# A helical minibinder on the surface of an EfeO-type cupredoxin-like domain

The binder covered a patch made of a short helix and the loops around it, on an EfeO-type cupredoxin-like domain-containing protein from an Actinomycetes bacterium. This surface mixed leucines and aromatic rings with glycines, prolines and acidic side chains. The 66-residue minibinder faced it with two helices.

Target sequence: MRDDPVSLHRRRRLARWAVLGLSLALLCPACSDTHSARPGSVTDVAVKDFHIGPGKTHVSAGQVAFRVHNGGPSTHEFVVARTDLGDADLPLGPDGLSVDEDSPQIHVVTEDSELDIGESRVLVASLPPGHYVFYCNLEGHYLGGMHASLVVS

Starting binder: DKEELLEMMRRAAKIYLKQNKDATFEQLIEFIKNFLKVLEKYLEEGEIDAEEKKEAFDEFKKEFKQ

The two are predicted to dock like this:
Amino acid sequence: MRDDPVSLHRRRRLARWAVLGLSLALLCPACSDTHSARPGSVTDVAVKDFHIGPGKTHVSAGQVAFRVHNGGPSTHEFVVARTDLGDADLPLGPDGLSVDEDSPQIHVVTEDSELDIGESRVLVASLPPGHYVFYCNLEGHYLGGMHASLVVS
Amino acid sequence: DKEELLEMMRRAAKIYLKQNKDATFEQLIEFIKNFLKVLEKYLEEGEIDAEEKKEAFDEFKKEFKQ
Repeated sequence: MRDDPVSLHRRRRLARWAVLGLSLALLCPACSDTHSARPGSVTDVAVKDFHIGPGKTHVSAGQVAFRVHNGGPSTHEFVVARTDLGDADLPLGPDGLSVDEDSPQIHVVTEDSELDIGESRVLVASLPPGHYVFYCNLEGHYLGGMHASLVVS
Repeated sequence: DKEELLEMMRRAAKIYLKQNKDATFEQLIEFIKNFLKVLEKYLEEGEIDAEEKKEAFDEFKKEFKQ
């Protein structure tokens, strides 16, 4: 048992995208280059001032790779969260200018808190079936249009 | 441009009003002013001058006063 019964309630701050490769030793007799589990789905995500554009709006459940590119001109965050809410319906935090990431209505799965101008990153997460949203949580960016949806099934 | 800024204000207003159903027009305008203040450094980089910002804000106010 990886989790104790007392800590069964998952910590909301941490997403675990690095999964222990339980069978990696059996699959790499000579292929050390492909040692990690392969994602079942890949989608590009374009990020820029006041826009997030995923290349796909639907992916298969399992390990998903997000190939995120920040076209600028600002630095951005890229957050992936599970929620039943629409991407334009996320609760605002106390500043009124950002998403309330402590709301019980959303569950952050993974994030990159600093995508520099022109930077590309790959984020891998294990996504069960459900509705997911993307957003940037820098002040005013969510309100300005930096949100999108993904269906995982 | 002015149309992009107006659309950003519309989006922000929709989100705010869904979560603040009792908000007055004055409260909405104060919220939008704060939103525009936060965006100010990006507007300078984004080629929107003070006249375009004022025109967009005036149009927003007319649109939402109803």

All structures and changes in binding described here were computed, and none was measured. Each mutant was compared with the parent, the best design at that point.

## Around the target's short helix

F31Q, in binder helix 2, was predicted to impair binding. The parent's phenylalanine had rested against target L143, in the short helix. Glutamine gave up that contact and hydrogen-bonded to the backbone of target G96, while binder Q19 gained a hydrogen bond to the backbone of target D89. These polar gains apparently did not repay the loss of a ring covering an exposed leucine, and F31 stayed.

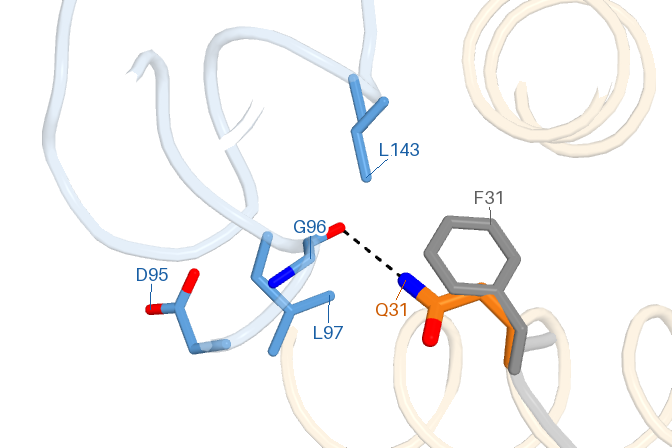
F31Q near target D95, G96, L97 and L143, with the old side chain in gray, the new one in orange and target residues in blue. These views use one predicted model apiece and draw its polar contacts as dashes; the discussion ignores those that don't recur across predictions.

F35S with E45Y, both in helix 2, was predicted to impair binding severely. Binder F35 had lain across target G140, L143 and G144, whereas E45 only grazed target P73 and S74. The mutant could not be placed reliably on the target. Glycines leave room for a broad side chain to approach the backbone, and serine would leave that room empty, but the tyrosine may also have contributed. Neither replacement was kept.

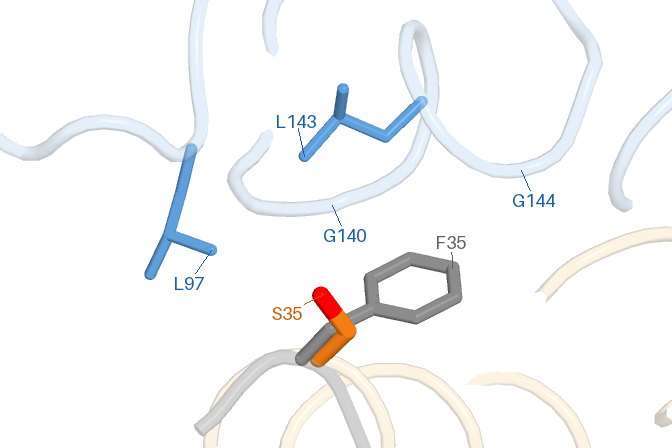
F35S, with the mutant laid onto the parent's pose, beside target L97, G140, L143 and G144.

The pair M8Q and F35M also brought a large predicted impairment of binding. In the parent, M8 of helix 1 had leaned on target F50, and the mutant's binding geometry was uncertain. Glutamine put a polar amide where a nonpolar side chain had met that ring, while methionine kept position 35 hydrophobic but lacked a flat, rigid face. Either could have mattered, and both were dropped.

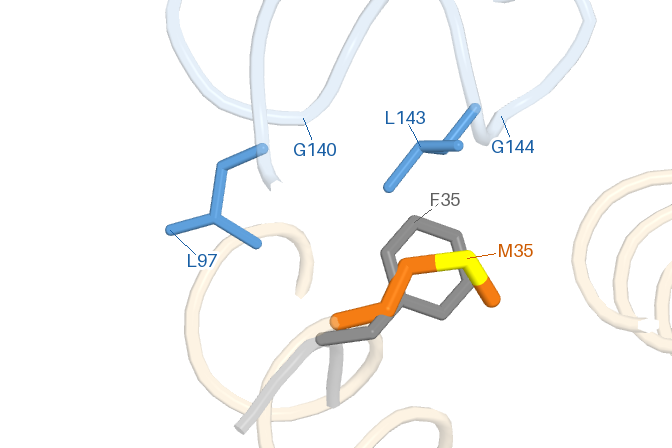
F35M with target L97, G140, L143 and G144.

Binding was predicted to be impaired by I15V, in helix 1. Isoleucine had reached target L92, Y142 and L143, but valine, one carbon shorter, reached only L143. Binder V38 picked up a contact with target L97, yet the shorter reach at position 15 seemed to count for more. The parent kept I15.

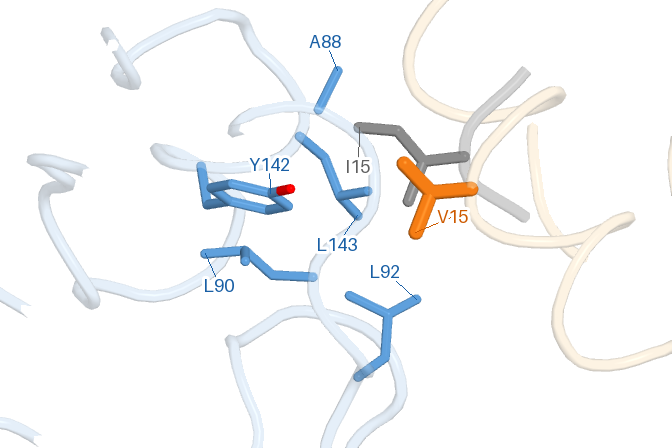
I15V among target A88, L90, L92, Y142 and L143.

## The flanking loops

Q19I together with V38N was predicted to impair binding greatly. Binder Q19, in helix 1, had hydrogen-bonded to the backbone of target L90 and L92 and lain against P91. Binder V38, in helix 2, had rested on target E139. No dependable pose emerged for the mutant. An isoleucine side chain cannot form hydrogen bonds, and asparagine made a nonpolar contact site polar, so there were two plausible causes. The pair was discarded.

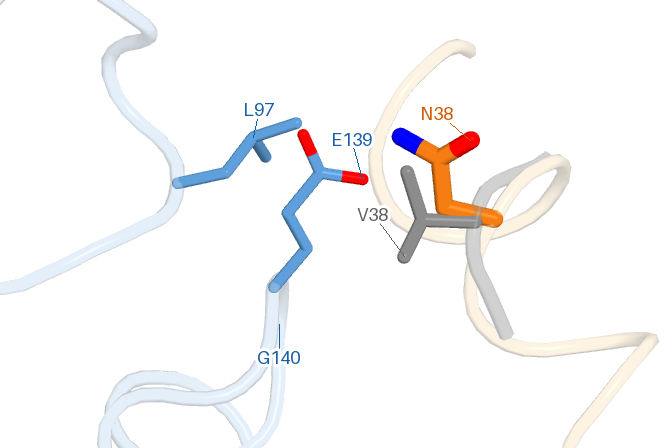
V38N, with the mutant superposed on the parent's pose, near target L97, E139 and G140.

Combining Q19W with Y42L was predicted to impair binding. Binder Y42, in helix 2, had contacted target F50, S74 and H141, with a hydrogen bond to the histidine. The mutant's placement was too uncertain to assign new contacts. Tryptophan is much bulkier than glutamine and leucine has no polar group, so hydrogen bonding may have suffered at both sides of the patch. The parent was unchanged.

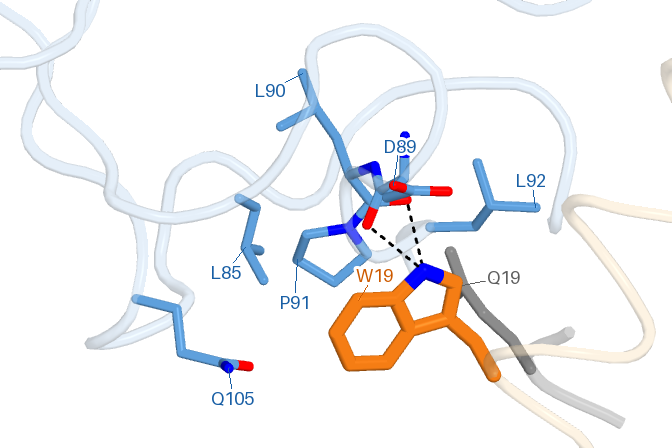
Q19W beside target L85, D89, L90, P91, L92 and Q105.

## Helix 1 facing target F50 and G144

M8F plus R11L was predicted to impair binding sharply. Next to the contact between binder M8 and target F50, binder R11 had donated a hydrogen bond to the backbone of target G144. The mutant had no trustworthy docked arrangement. Leucine could not supply that bond, and a rigid phenyl ring may have fitted poorly against F50, though the two effects could not be separated. Neither replacement went forward.

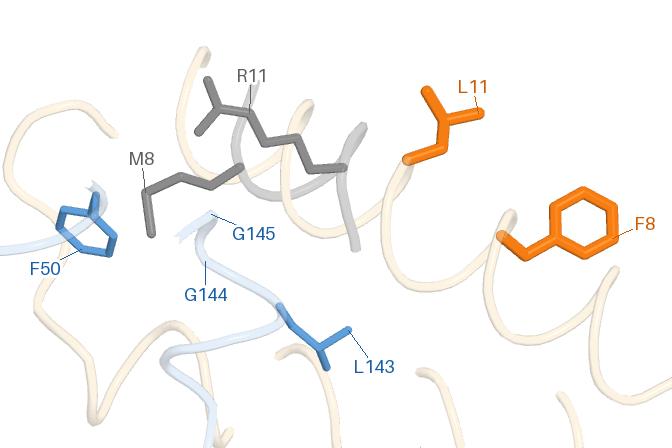
R11L and M8F facing target F50, L143, G144 and G145.

For R11V with E45K, the prediction was a large impairment of binding. Here too the pose was unresolved. Valine removed the side-chain donor at binder position 11 and is less favorable in a helix than arginine, while lysine reversed the charge at a position that had scarcely met target P73 and S74. Losing the backbone hydrogen bond was a reasonable but unproven explanation, and the mutant was set aside.

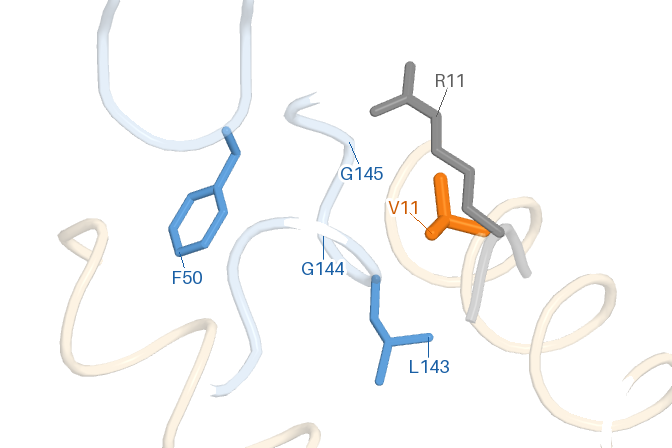
R11V, with the mutant laid onto the parent's pose, near target F50, L143, G144 and G145.

M8I was predicted to improve binding greatly. Isoleucine met target F50 just as methionine had, and the gains appeared elsewhere. Binder R11 added a hydrogen bond to the backbone of target F50, the backbone of binder A12 hydrogen-bonded to that of target L143, and binder V38 contacted target L97. A compact, branched side chain may have let helix 1 settle more snugly, which would also fit the poor showing of the mutants carrying polar glutamine or bulky phenylalanine here. This mutant became the parent.

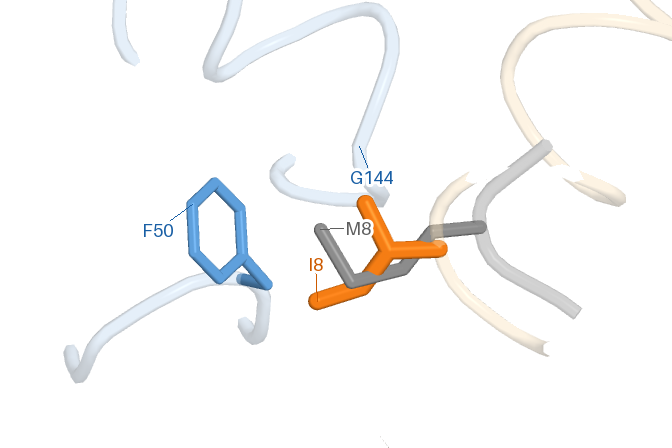
M8I against target F50 and G144.

## The acidic edges

G46N, in helix 2, was predicted to leave binding essentially unchanged. Glycine had made no consistent contact with the target, and asparagine only brushed target D49 and P73. The position seemed too peripheral for a small polar side chain to matter, and G46 was retained.

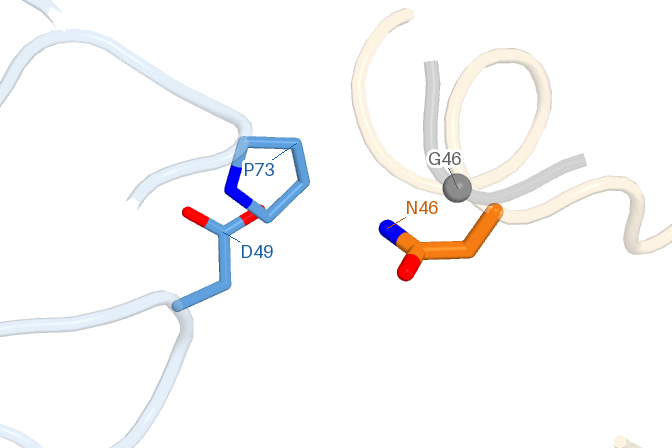
G46N near target D49 and P73.

K18P, in helix 1, was predicted to impair binding severely. Lysine had formed a salt bridge with target D89. Proline made no lasting contact, and the binder shifted on the target. Besides removing the charge, proline lacks the backbone NH needed for helical hydrogen bonding, so it may have distorted the helix as well. K18 stayed.

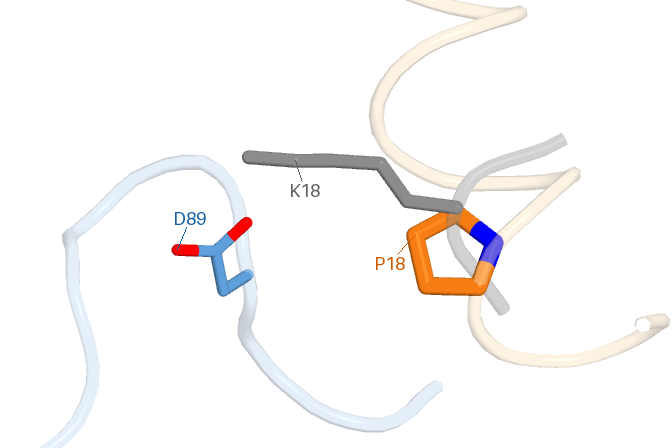
K18P opposite target D89.

A13G with Y42D was predicted to improve binding. Position 13, in helix 1, had no regular contact with the target before or after. In this parent, Y42 had rested on target S74 and H141, and aspartate hydrogen-bonded to both while staying in contact with the histidine. It did so despite lying near the like charge of target D49. Binder I8 also gained a contact with target G144, and binder I15 lost its contact with target Y142.

The new hydrogen bonds offered the most visible explanation, and leucine in the earlier mutant could not have made them, but a contribution from A13G could not be excluded. Both replacements were carried into the new parent.

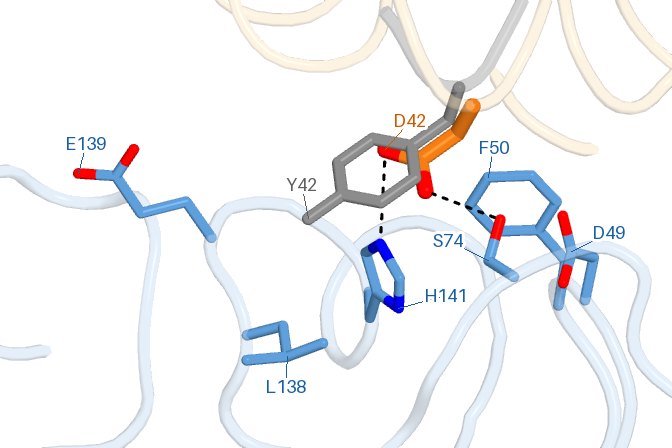
Y42D among target D49, F50, S74, L138, E139 and H141.

## Between target L97 and L143

I15L with V38H was predicted to impair binding. Leucine touched target Y142 as well as L143, where this parent's isoleucine had touched only L143, and histidine kept valine's contact with target L97. However, binder I8 and F35 both lost contact with target G144. The altered shapes may have eased the binder away from the short helix, an effect that could not be assigned to either replacement. Both were dropped.

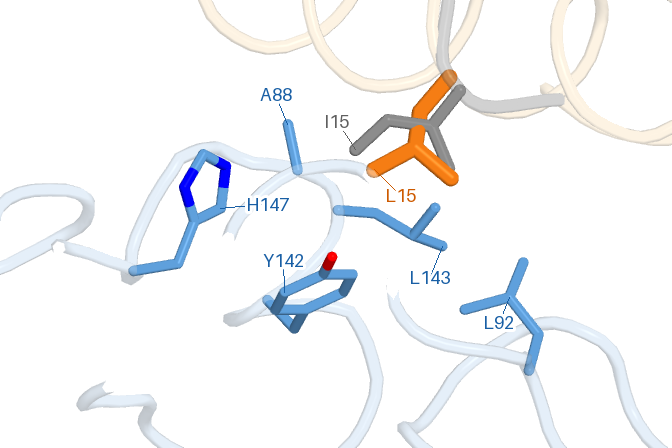
I15L with target A88, L92, Y142, L143 and H147.

A large impairment of binding was predicted for F31I. Phenylalanine had covered target L143, whereas isoleucine lost that contact and only skimmed target D95, G96 and L97. Since both polar glutamine and nonpolar isoleucine had let go of L143, the position seemed to need the ring's reach and shape, beyond hydrophobicity alone. The parent kept F31.

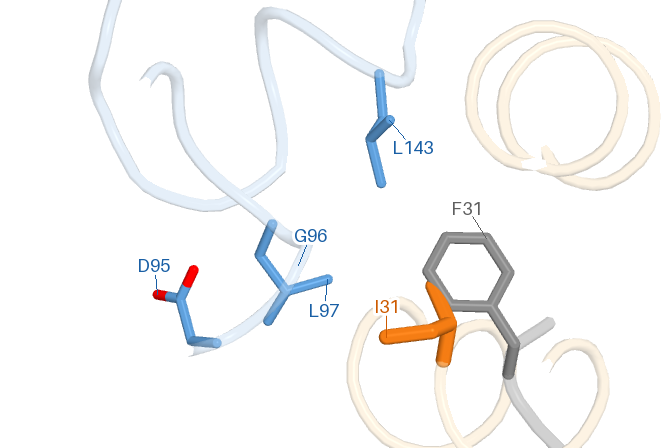
F31I beside target D95, G96, L97 and L143.

N34I and E45K, both in helix 2, were together predicted to improve binding. Asparagine had hardly reached target L97, but isoleucine sat against it, and binder F31 gained contacts with target G96 and L97. In this parent, E45 had contacted target P73 and hydrogen-bonded to S74. Lysine kept the proline contact and lost the bond.

A fuller hydrophobic cluster around target L97 was a plausible cause, and lysine may also have suited the acidic surroundings, though neither replacement was tested alone. E45K was evidently tolerable here, which pointed toward R11V as the trouble in their earlier pairing, albeit in a different parent. This mutant became the parent.

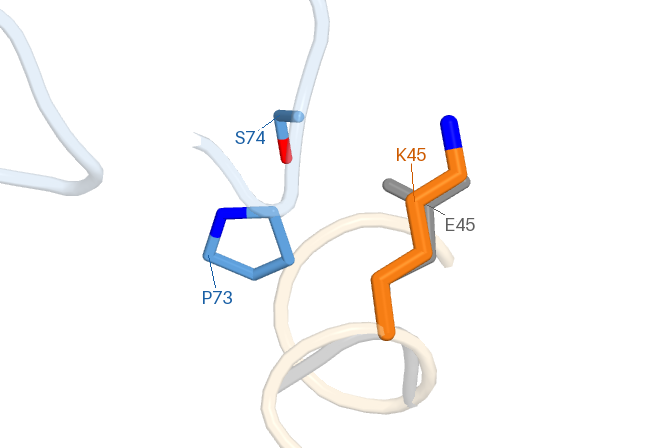
E45K next to target P73 and S74.

## Along target D89 and G144

K18L with F35L was predicted to impair binding. Leucine at position 18 only grazed target D89, with no salt bridge. Leucine at position 35 still met target G140 and L143 but no longer G144. In addition, binder I8 lost target G144, binder R11 lost its hydrogen bond to target F50, and binder F31 lost target G96. The missing charge, the missing ring or both apparently loosened a wider area, and the pair was not kept.

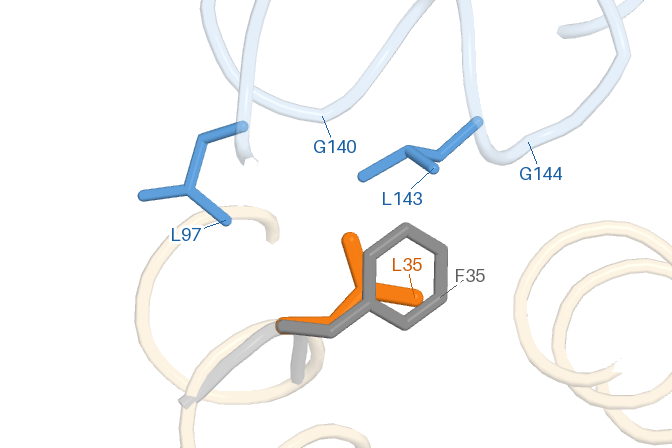
F35L over target L97, G140, L143 and G144.

With R11S, predicted binding was about the same. Arginine had hydrogen-bonded to the backbone of target F50 and G144 and lain against G144. Serine kept the G144 contact and bonded to the backbone of target L143 instead. Set beside the leucine and valine mutants, this suggested that hydrogen bonding mattered more here than length or charge, although those mutants each had a second replacement. The parent retained R11.

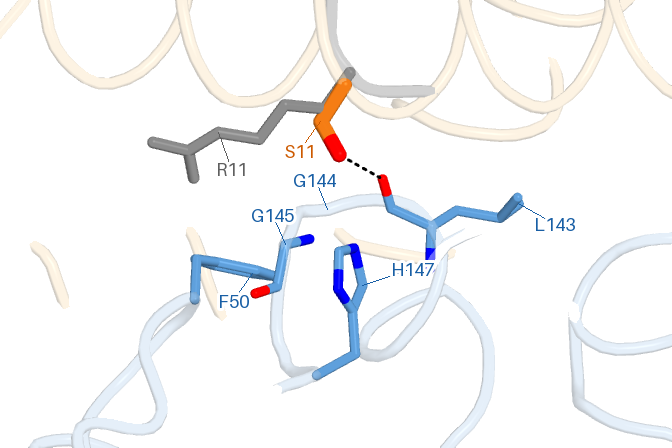
R11S near target F50, L143, G144, G145 and H147.

## The resulting interface

The best design carried M8I, A13G, N34I, Y42D and E45K. Its predicted binding was far better than that of the starting binder, and its interface was modelled with confidence.

Final binder: DKEELLEIMRRAGKIYLKQNKDATFEQLIEFIKIFLKVLEKDLEKGEIDAEEKKEAFDEFKKEFKQ

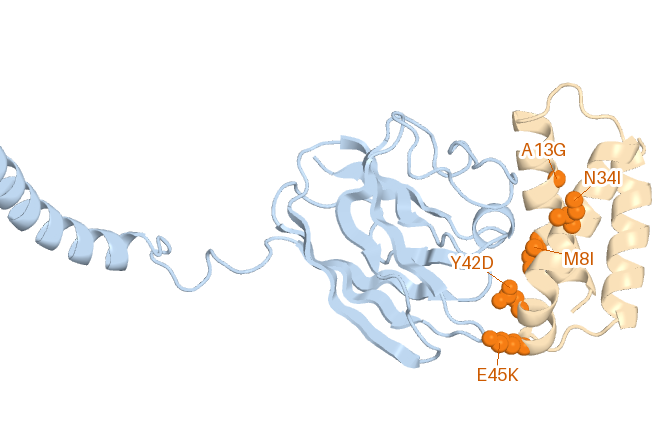
The whole final complex, with the target in pale blue, the binder in pale orange and side chains that differ from the start as orange spheres.

## What the predictions favor on this target

The predictions favored closely fitted nonpolar side chains around target F50, L97 and the short helix. The clearest evidence came from single replacements in the binder: isoleucine at 8 against target F50, and isoleucine at 15 and phenylalanine at 31 against target L143. Paired replacements supported phenylalanine at 35 over the target's glycines, and isoleucine at 34 and valine at 38 beside target L97. Binder A12 and L39 also belonged to this core but were never varied.

Around the core, the favored binder residues were polar: a hydrogen-bond donor at 11 for the target backbone, lysine at 18 for target D89, glutamine at 19 for the backbone of target L90, and aspartate at 42 for target S74 and H141. The support for 19 and 42 came only from pairs. Lysine was accepted at 45, and asparagine at 46 made little difference.

The predictions argued against shortening I15, giving up the ring at 31 or 35, and putting proline into helix 1 at 18. Every mutant that made position 11, 18, 19 or 42 nonpolar also fared worse, so they favored keeping the hydrophobic core bordered by side chains able to form hydrogen bonds or a salt bridge.